# Shaping an antibody interface against an IS200-like transposase domain

Our target is a transposase IS200-like domain-containing protein from Aquirufa, possibly just one domain of it. The site spans helices, strands and loops, including the stretch near the N-terminus. The binder is an antibody Fv with a heavy chain (HC) and a light chain (LC).

Target sequence: MNMSDSLIQIYVHAVWTTKNREPFILPELKDPLCKHIQAELEKMNCQLIIINSMPNRIHCLFSICSTKSISFIIKQIKGSSSRYINLQYSPPNKLEWQIGYAAFSVSKLALNKVYEYIKFQHDIHGFKSMDNK

Starting binder: VH: DVQLQESGPSLVKPSQTLSLTCSVTGDSITSRDWSWIRKFPGNRLEYMGFVDDDGETYYNPSLKSRISITRDTSKNQYYLDLNSVTTEDTATYYCANYFARYWGQGTLVTVSA VL: DIVLTQSPATLSVTPGNSVSLSCRASQSIFNVLHWYQQKSHESPRLLIKYVTTLESGIPSRFSGSGSGTDFTLSINSVETEDFGMYFCQQTLFQIYTFGGGTKLEIK

Modelled complex:
């Protein structure tokens, strides 16, 4: 079957949380966690555009260039990332993800807005003890 | 340990179909995405398209009416067919994996009468 | 279409000195930019992916920086084997495009 007319360029904003929103993602775990997720996305022909890790949740924006389903991609990332962090870093509280996720399609025109939203998550949501402005 | 090797004619006449084979060793052709890239005289590189691990294909729109990428999993090979070539298709053709970590040696194809 | 403009077109350097190669995108591609090297009579090889991630086996004298539209490949203490062509590539928007290249040559 000739598939020469296929063009798949899909952008997804995905969000998921730790189990019971516990702050399992310690600051020293952010880099290795995010790099692992990037590598797993590459294996599935996805490209990570931006990822931000808060103590209890992940926001990422990625592109999909394959026919794999969103649910397959996110399940793979979540499963492999918790296993990786727990085996390699043995944190005092094991990293566990909450069942489920949110995923939103992102139009090409909205990419900059979603990118900025993810980039500045701490600037908007993380100011708890400081005066805004 | 993954190796790619292009094969096919080095001379093709205008209006004919350019057909190239990429033989892959050291990895299964179904485990990765495989692409074709060409370099024109003057060193300009053009990404032509790829075939993914499920056999789906994605082509450069500038070539979409003329290009076909196929594969034969039993031979561990994938192929480029470029129809209706002109002298502007003269280039060195490379097979590569999707992220271009592994490249073939390249094969120069000249299109001339 | 995303145009990648590389400058300079040719860069002459004495081995041992450091250089920087520029790639500028016609619109933001965030960090979805990669650098390739092609030496004379060789195939291109990937040096750096996603602006800063050095590919396995590439010497640490190579590094990348930038984001959005302005990107830089840096070579600290150029060695004689580094001479050749350097290309940037974006893979955010299909079709994927390459820059026009920078030729690094001995001064």
């Amino acid at each position: 079957m000739n598939m020469s007319d296929s063009l798949i360029q899909i952008y997804v904003h995905a969000v998921w949380t730790t189990k019971n929103r516990e702050p399992f993602i310690l600051p020293e775990l952010k880099d290795p966690l995010c790099k692992h997720i990037q590598a797993e996305l590459e294996k599935m022909n996805c490209q990570l555009i931006i990822i931000n890790s808060m103590p209890n949740r992940i926001h990422c924006l990625f592109s999909i260039c394959s026919t794999k389903s969103i649910s397959f991609i996110i399940k793979q990332i979540k499963g492999s990332s918790s296993r990786y962090i727990n085996l390699q870093y043995s944190p005092p509280n094991k990293l566990e993800w909450q069942i489920g996720y949110a995923a939103f399609s992102v139009s090409k025109l909205a990419l900059n807005k979603v990118y900025e939203y993810i980039k500045f998550q701490h600037d908007i949501h993380g100011f708890k003890s400081m005066d805004n402005k | 340990d993954v190796q790619l090797q292009e094969s096919g004619p080095s001379l093709v006449k205008p209006s004919q179909t350019l057909s190239l084979t990429c033989s892959v060793t050291g990895d299964s052709i179904t485990s990765r995405d495989w692409s074709w890239i060409r370099k024109f005289p003057g060193n300009r590189l053009e990404y032509m398209g790829f075939v993914d691990d499920d056999g789906e294909t994605y082509y450069n729109p500038s070539l979409k009416s003329r290009i076909s990428i196929t594969r034969d999993t039993s031979k561990n090979q994938y192929y480029l067919d470029l129809n209706s070539v002109t002298t502007e298709d003269t280039a060195t053709y490379y097979c590569a994996n999707y992220f271009a970590r592994y490249w073939g040696q390249g094969t120069l194809v000249t299109v001339s009468a | 279409d995303i145009v990648l403009t590389q400058s300079p077109a040719t860069l002459s350097v004495t081995p041992g000195n450091s250089v920087s190669l520029s790639c500028r995108a016609s619109q933001s591609i965030f960090n979805v930019l990669h650098w390739y090297q092609q030496k004379s009579h060789e195939s291109p090889r990937l040096l750096i992916k996603y602006v800063t991630t050095l590919e396995s086996g590439i010497p640490s004298r190579f590094s990348g920086s930038g984001s959005g539209t302005d990107f830089t490949l840096s070579i600290n203490s150029v060695e004689t084997e580094d001479f050749g062509m350097y290309f940037c590539q974006q893979t955010l928007f299909q079709i994927y495009t390459f820059g026009g290249g920078t030729k690094l040559e001995i001064k």

Numbering runs sequentially along each chain, not by an antibody scheme, and residues without an HC or LC label belong to the target. Every structure and binding effect here comes from computer prediction rather than measurement. Each variant makes one substitution in the template, meaning the best design so far, and is compared with it.

## Around Glu42 and Gln47

We begin in CDR-H3 by changing HC arginine 101 to tyrosine. The arginine has no lasting contact with the target. This variant ranks better and becomes the template. The tyrosine rests against Glu42, and LC Tyr50 gains a hydrogen bond to Gln47. The ring probably helps by adding packing surface where the flexible arginine supplied none.

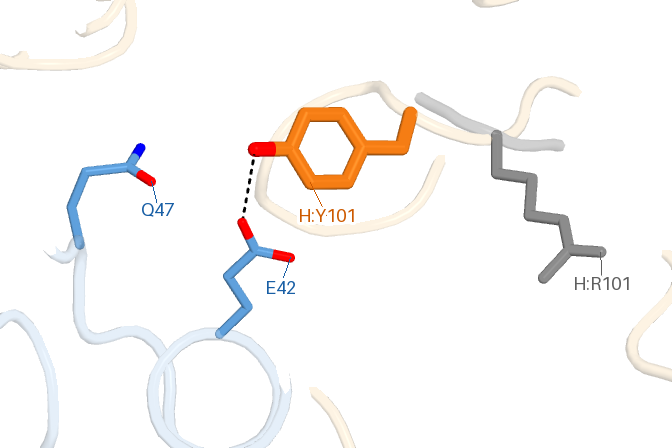
HC arginine 101 to tyrosine beside Glu42 and Gln47, with the old side chain gray, the new one orange and target residues blue. In every panel, a dashed line is a polar contact in that particular model; the text follows the consensus of the predictions, so the two can differ.

Next we take LC tyrosine 50 to isoleucine, in CDR-L2. The tyrosine lies against Gln38, Glu42 and Gln47 and hydrogen-bonds to the latter two. The ranking is essentially unchanged, so the template stays. Isoleucine only grazes the target, but HC Tyr101 now hydrogen-bonds to Gln47 and LC Asn31 to the Ile49 backbone. Neighbors may be making up the difference.

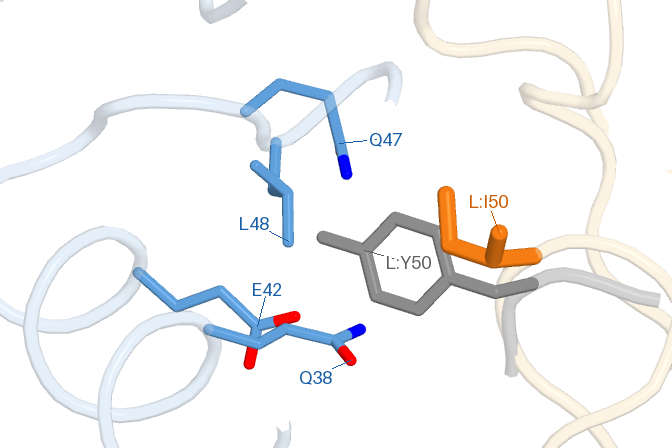
LC tyrosine 50 to isoleucine, with Gln38, Glu42, Gln47 and Leu48.

## CDR-L1 and the helix at Tyr115

Now consider LC phenylalanine 30 to leucine. The ring touches Ile49, Leu111, Asn112 and Tyr115. The result is a predicted gain, and we carry it forward. Leucine keeps only Asn112 and Tyr115, while LC Asn31 gains contact with Tyr115 and a hydrogen bond to the Ile49 backbone. LC Tyr50 loses its hydrogen bonds. Perhaps the smaller hydrophobic side chain lets the loop settle more comfortably.

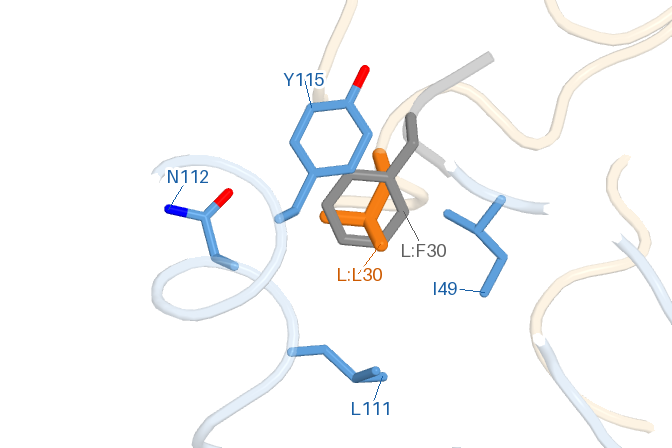
LC phenylalanine 30 to leucine, with Ile49, Leu111, Asn112 and Tyr115.

Does that neighbor matter? We change LC asparagine 31 to alanine, removing the side chain that meets Tyr115 and the Ile49 backbone. Predicted binding holds steady, and we keep the asparagine. Alanine just brushes Tyr115, and LC Tyr50 recovers its hydrogen bond to Glu42. The asparagine's contacts seem dispensable, so they are unlikely to explain the leucine's advantage on their own.

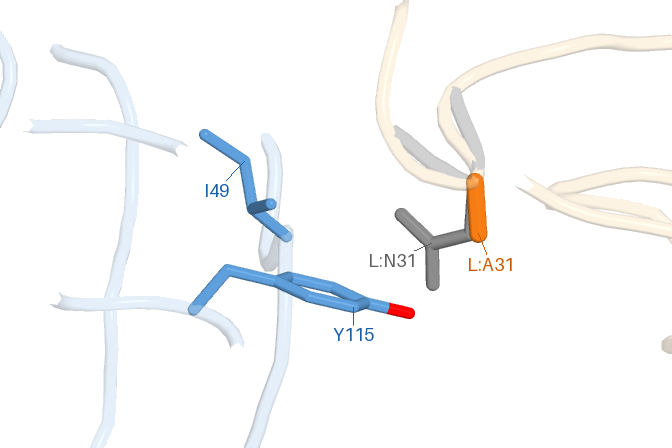
LC asparagine 31 to alanine, with Ile49 and Tyr115.

## The loops at Asn45 and Cys65

In CDR-H1 we change HC aspartate 33 to histidine. The aspartate sits against Asn45 and hydrogen-bonds to it. This substitution is predicted to improve binding, and it joins the template. Histidine keeps those interactions, bonds to Asn45 through its own backbone as well, and reaches the backbone of Cys65. Its ring can donate or accept hydrogen bonds, which plausibly suits it to bridging these uncharged loop positions.

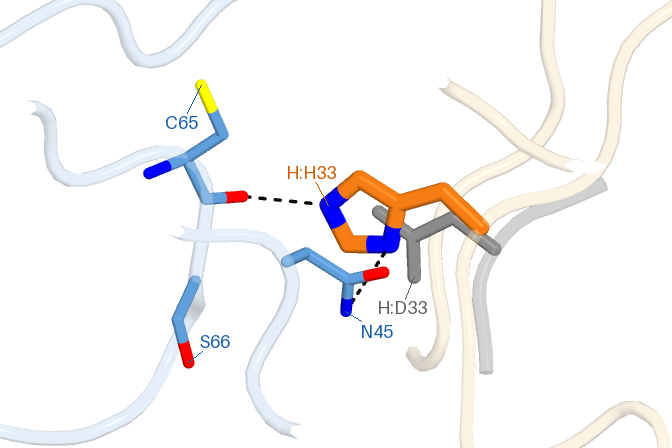
HC aspartate 33 to histidine, with Asn45, Cys65 and Ser66.

## The strands at Ile49 and Tyr11

Back in CDR-L1, we try LC valine 32 to leucine, where the valine contacts Ile49. The variant ranks worse and is set aside. Leucine still meets Ile49, but across the interface HC Phe50 loses Leu7 and HC Glu56 loses Ser6. The longer side chain may nudge the whole Fv out of position.

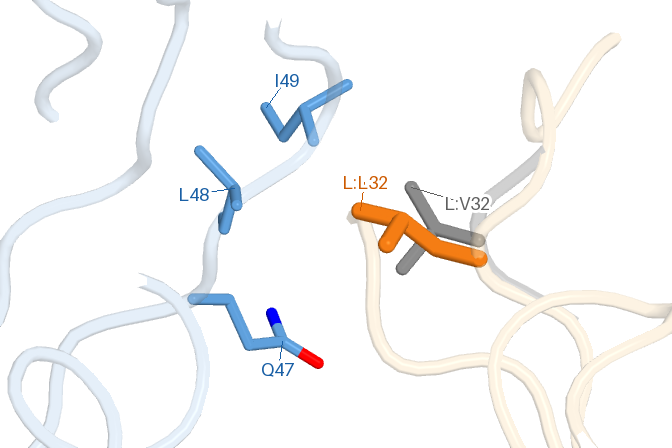
LC valine 32 to leucine, with Gln47, Leu48 and Ile49.

In CDR-L3 comes LC leucine 92 to tyrosine. The leucine leans on Tyr11, and its backbone hydrogen-bonds to that residue. Here we get a predicted loss, so leucine stays. The backbone bond survives, but the new ring trades Tyr11 for Leu111, which LC Phe93 stops touching. The adjacent aromatic rings may be competing for the same space.

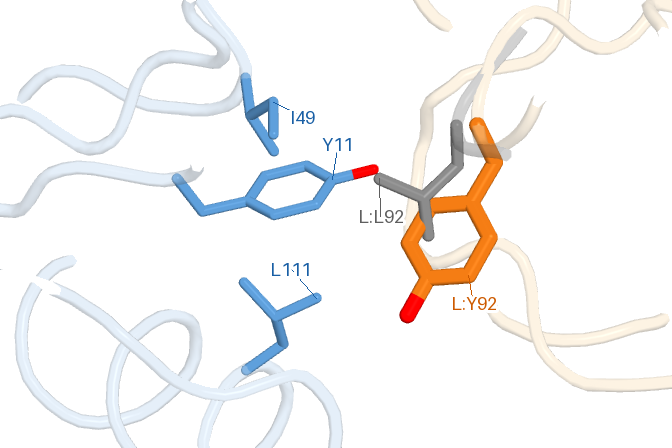
LC leucine 92 to tyrosine, with Tyr11, Ile49 and Leu111.

## Beside Lys43

Returning to CDR-H1, we take HC arginine 32 to asparagine. The arginine lies alongside Lys43. The two designs rank about equally, and the template stands. Asparagine skims Lys43 and Asn45, and the backbone bond from HC His33 to Asn45 disappears. Removing a positive charge near a lysine might offset the lost contacts, or those contacts may simply count for little.

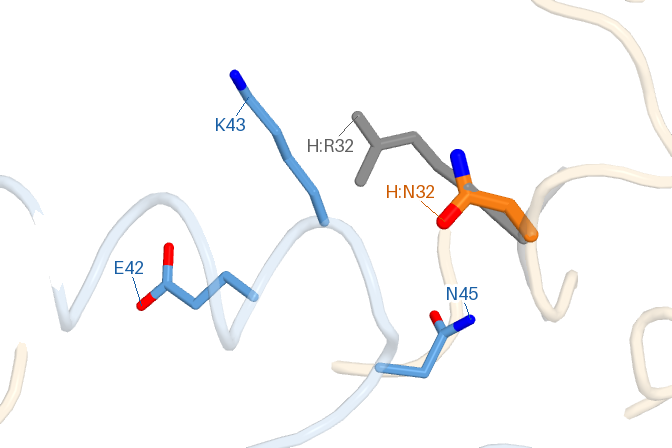
HC arginine 32 to asparagine, with Glu42, Lys43 and Asn45.

## The N-terminal stretch and Gln38

In CDR-H2 we change HC tyrosine 58 to lysine. The ring covers Asp5, Ser6 and Leu7. The substitution is predicted to impair binding, and we drop it. Lysine reaches the same residues and even forms a salt bridge with Asp5, so the contacts alone do not explain this. Possibly a flexible, charged chain is a poor replacement for a broad, rigid ring.

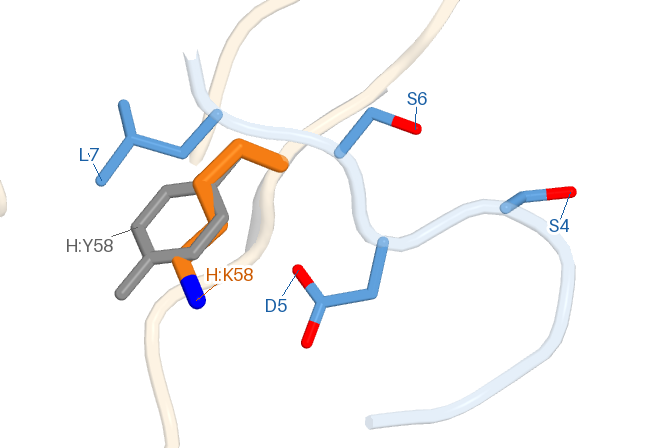
HC tyrosine 58 to lysine, with Ser4, Asp5, Ser6 and Leu7.

We revisit CDR-L2 with LC tyrosine 50 to serine. In the present template, this tyrosine contacts only Gln38. There is no appreciable predicted change, and tyrosine remains. Serine hardly reaches Gln38 or Gln47, while HC Tyr101 picks up a hydrogen bond to Gln47, as it does in the isoleucine variant. With aromatic, aliphatic and small polar residues all tolerated, this position looks permissive.

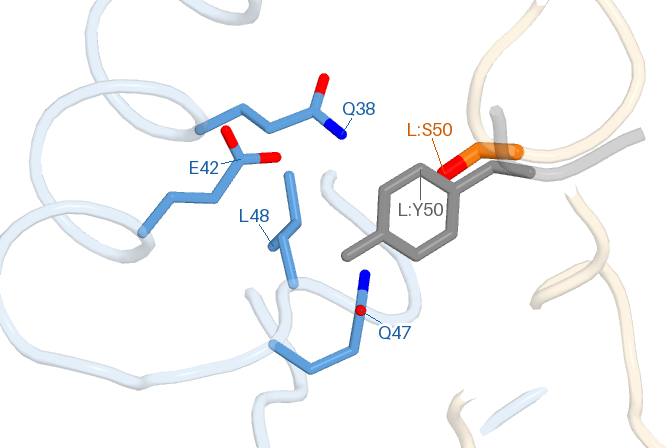
LC tyrosine 50 to serine, with Gln38, Glu42, Gln47 and Leu48.

Now take HC threonine 57 to glutamine, in CDR-H2. The threonine pairs with Ser6 through a hydrogen bond between their backbones. The variant ranks level with the template, which we retain. Glutamine makes the same bond, probably because a main-chain interaction asks little of the side chain.

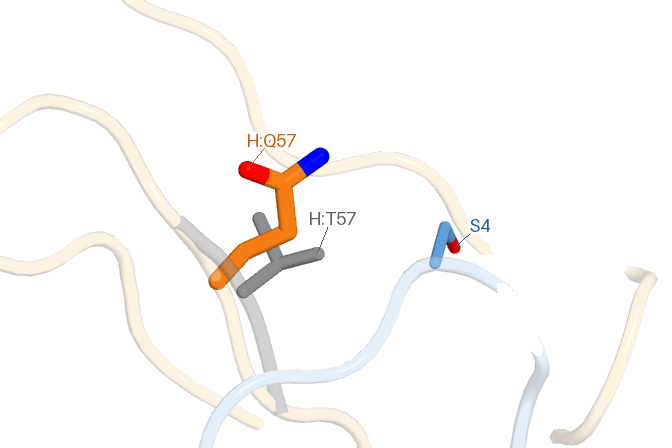
HC threonine 57 to glutamine, with Ser4.

In the same loop we change HC phenylalanine 50 to glycine, at a position that touches Leu7. A predicted loss follows, so phenylalanine stays. Glycine makes no stable contact, HC His33 loses a hydrogen bond to Asn45, and LC Phe93 leaves Tyr11. Removing the ring likely opens a gap beside Leu7 and unsettles the surrounding loops.

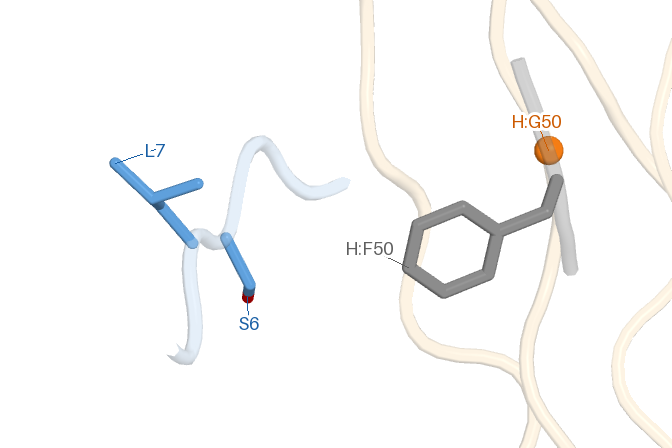
HC phenylalanine 50 to glycine, with Ser6 and Leu7.

Then we try HC tyrosine 58 to isoleucine, again replacing the ring over Asp5, Ser6 and Leu7. This ranks worse and is not adopted. Isoleucine holds Ser6 and Leu7 but misses Asp5, while HC Phe50 and HC Glu56 let go of the same stretch. Together with the lysine result, this suggests that the tyrosine's shape matters more than charge or hydrophobicity alone.

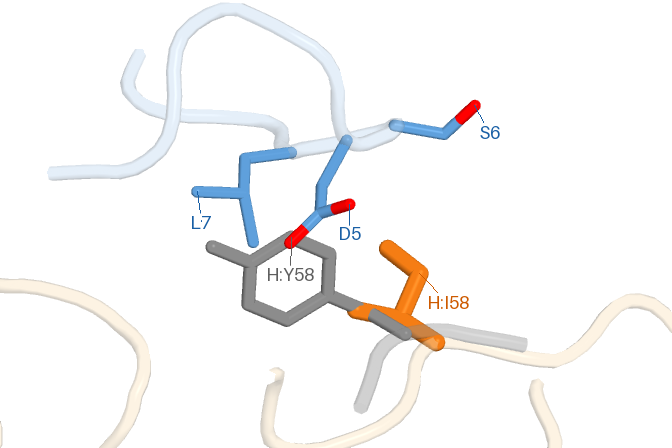
HC tyrosine 58 to isoleucine, with Asp5, Ser6 and Leu7.

## Between Tyr11 and Leu111

In CDR-L3 we change LC phenylalanine 93 to proline. The ring nestles among Tyr11, Lys108 and Leu111. The predicted loss is large, and phenylalanine is kept. Proline makes only glancing contact with Gln9 and Tyr11, and several CDR-H2 contacts with Ser6 and Leu7 vanish. The ring probably anchors the loop between strand and helix, though proline also constrains the backbone, and this variant cannot separate those effects.

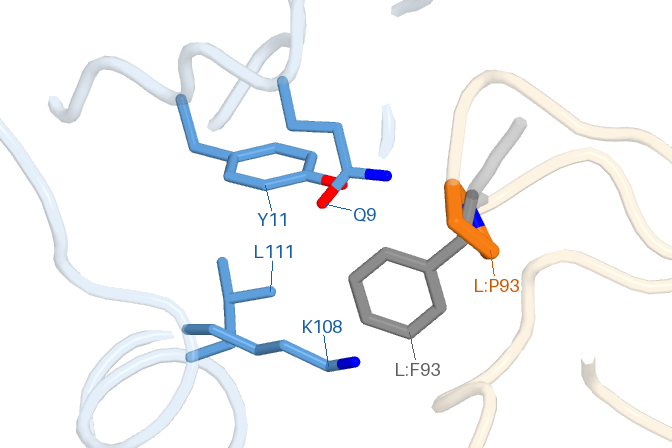
LC phenylalanine 93 to proline, with Gln9, Tyr11, Lys108 and Leu111.

## The whole interface

The best design carries HC arginine 101 to tyrosine, LC phenylalanine 30 to leucine and HC aspartate 33 to histidine. It ranks far better than the starting antibody, and its interface is predicted with confidence.

Final binder: VH: DVQLQESGPSLVKPSQTLSLTCSVTGDSITSRHWSWIRKFPGNRLEYMGFVDDDGETYYNPSLKSRISITRDTSKNQYYLDLNSVTTEDTATYYCANYFAYYWGQGTLVTVSA VL: DIVLTQSPATLSVTPGNSVSLSCRASQSILNVLHWYQQKSHESPRLLIKYVTTLESGIPSRFSGSGSGTDFTLSINSVETEDFGMYFCQQTLFQIYTFGGGTKLEIK

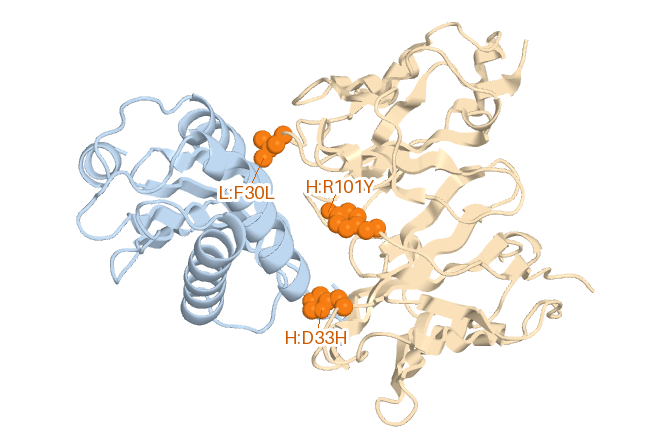
The final complex, with the target pale blue, the binder pale orange and side chains that differ from the start as orange spheres.

So what does this target want? The predictions favor aromatic rings at LC 93 against Tyr11, Lys108 and Leu111, at HC 50 and HC 58 along the N-terminal stretch, and at HC 101 beside Glu42. They favor histidine at HC 33, linking Asn45 to the Cys65 backbone. Around Ile49, Tyr11 and Tyr115, they prefer modest aliphatic side chains: leucine at LC 30 and LC 92, and valine at LC 32.

LC 31, LC 50, HC 32 and HC 57 tolerate the substitutions tried. The salt bridges from HC Asp53 to Lys68 and from LC Lys49 to Glu42 remain in the final model but are untested. The predictions argue against extra bulk at LC 30, 32 or 92, against giving up the HC 50 or HC 58 ring, even for a salt bridge at the latter, and most strongly against proline in place of LC Phe93.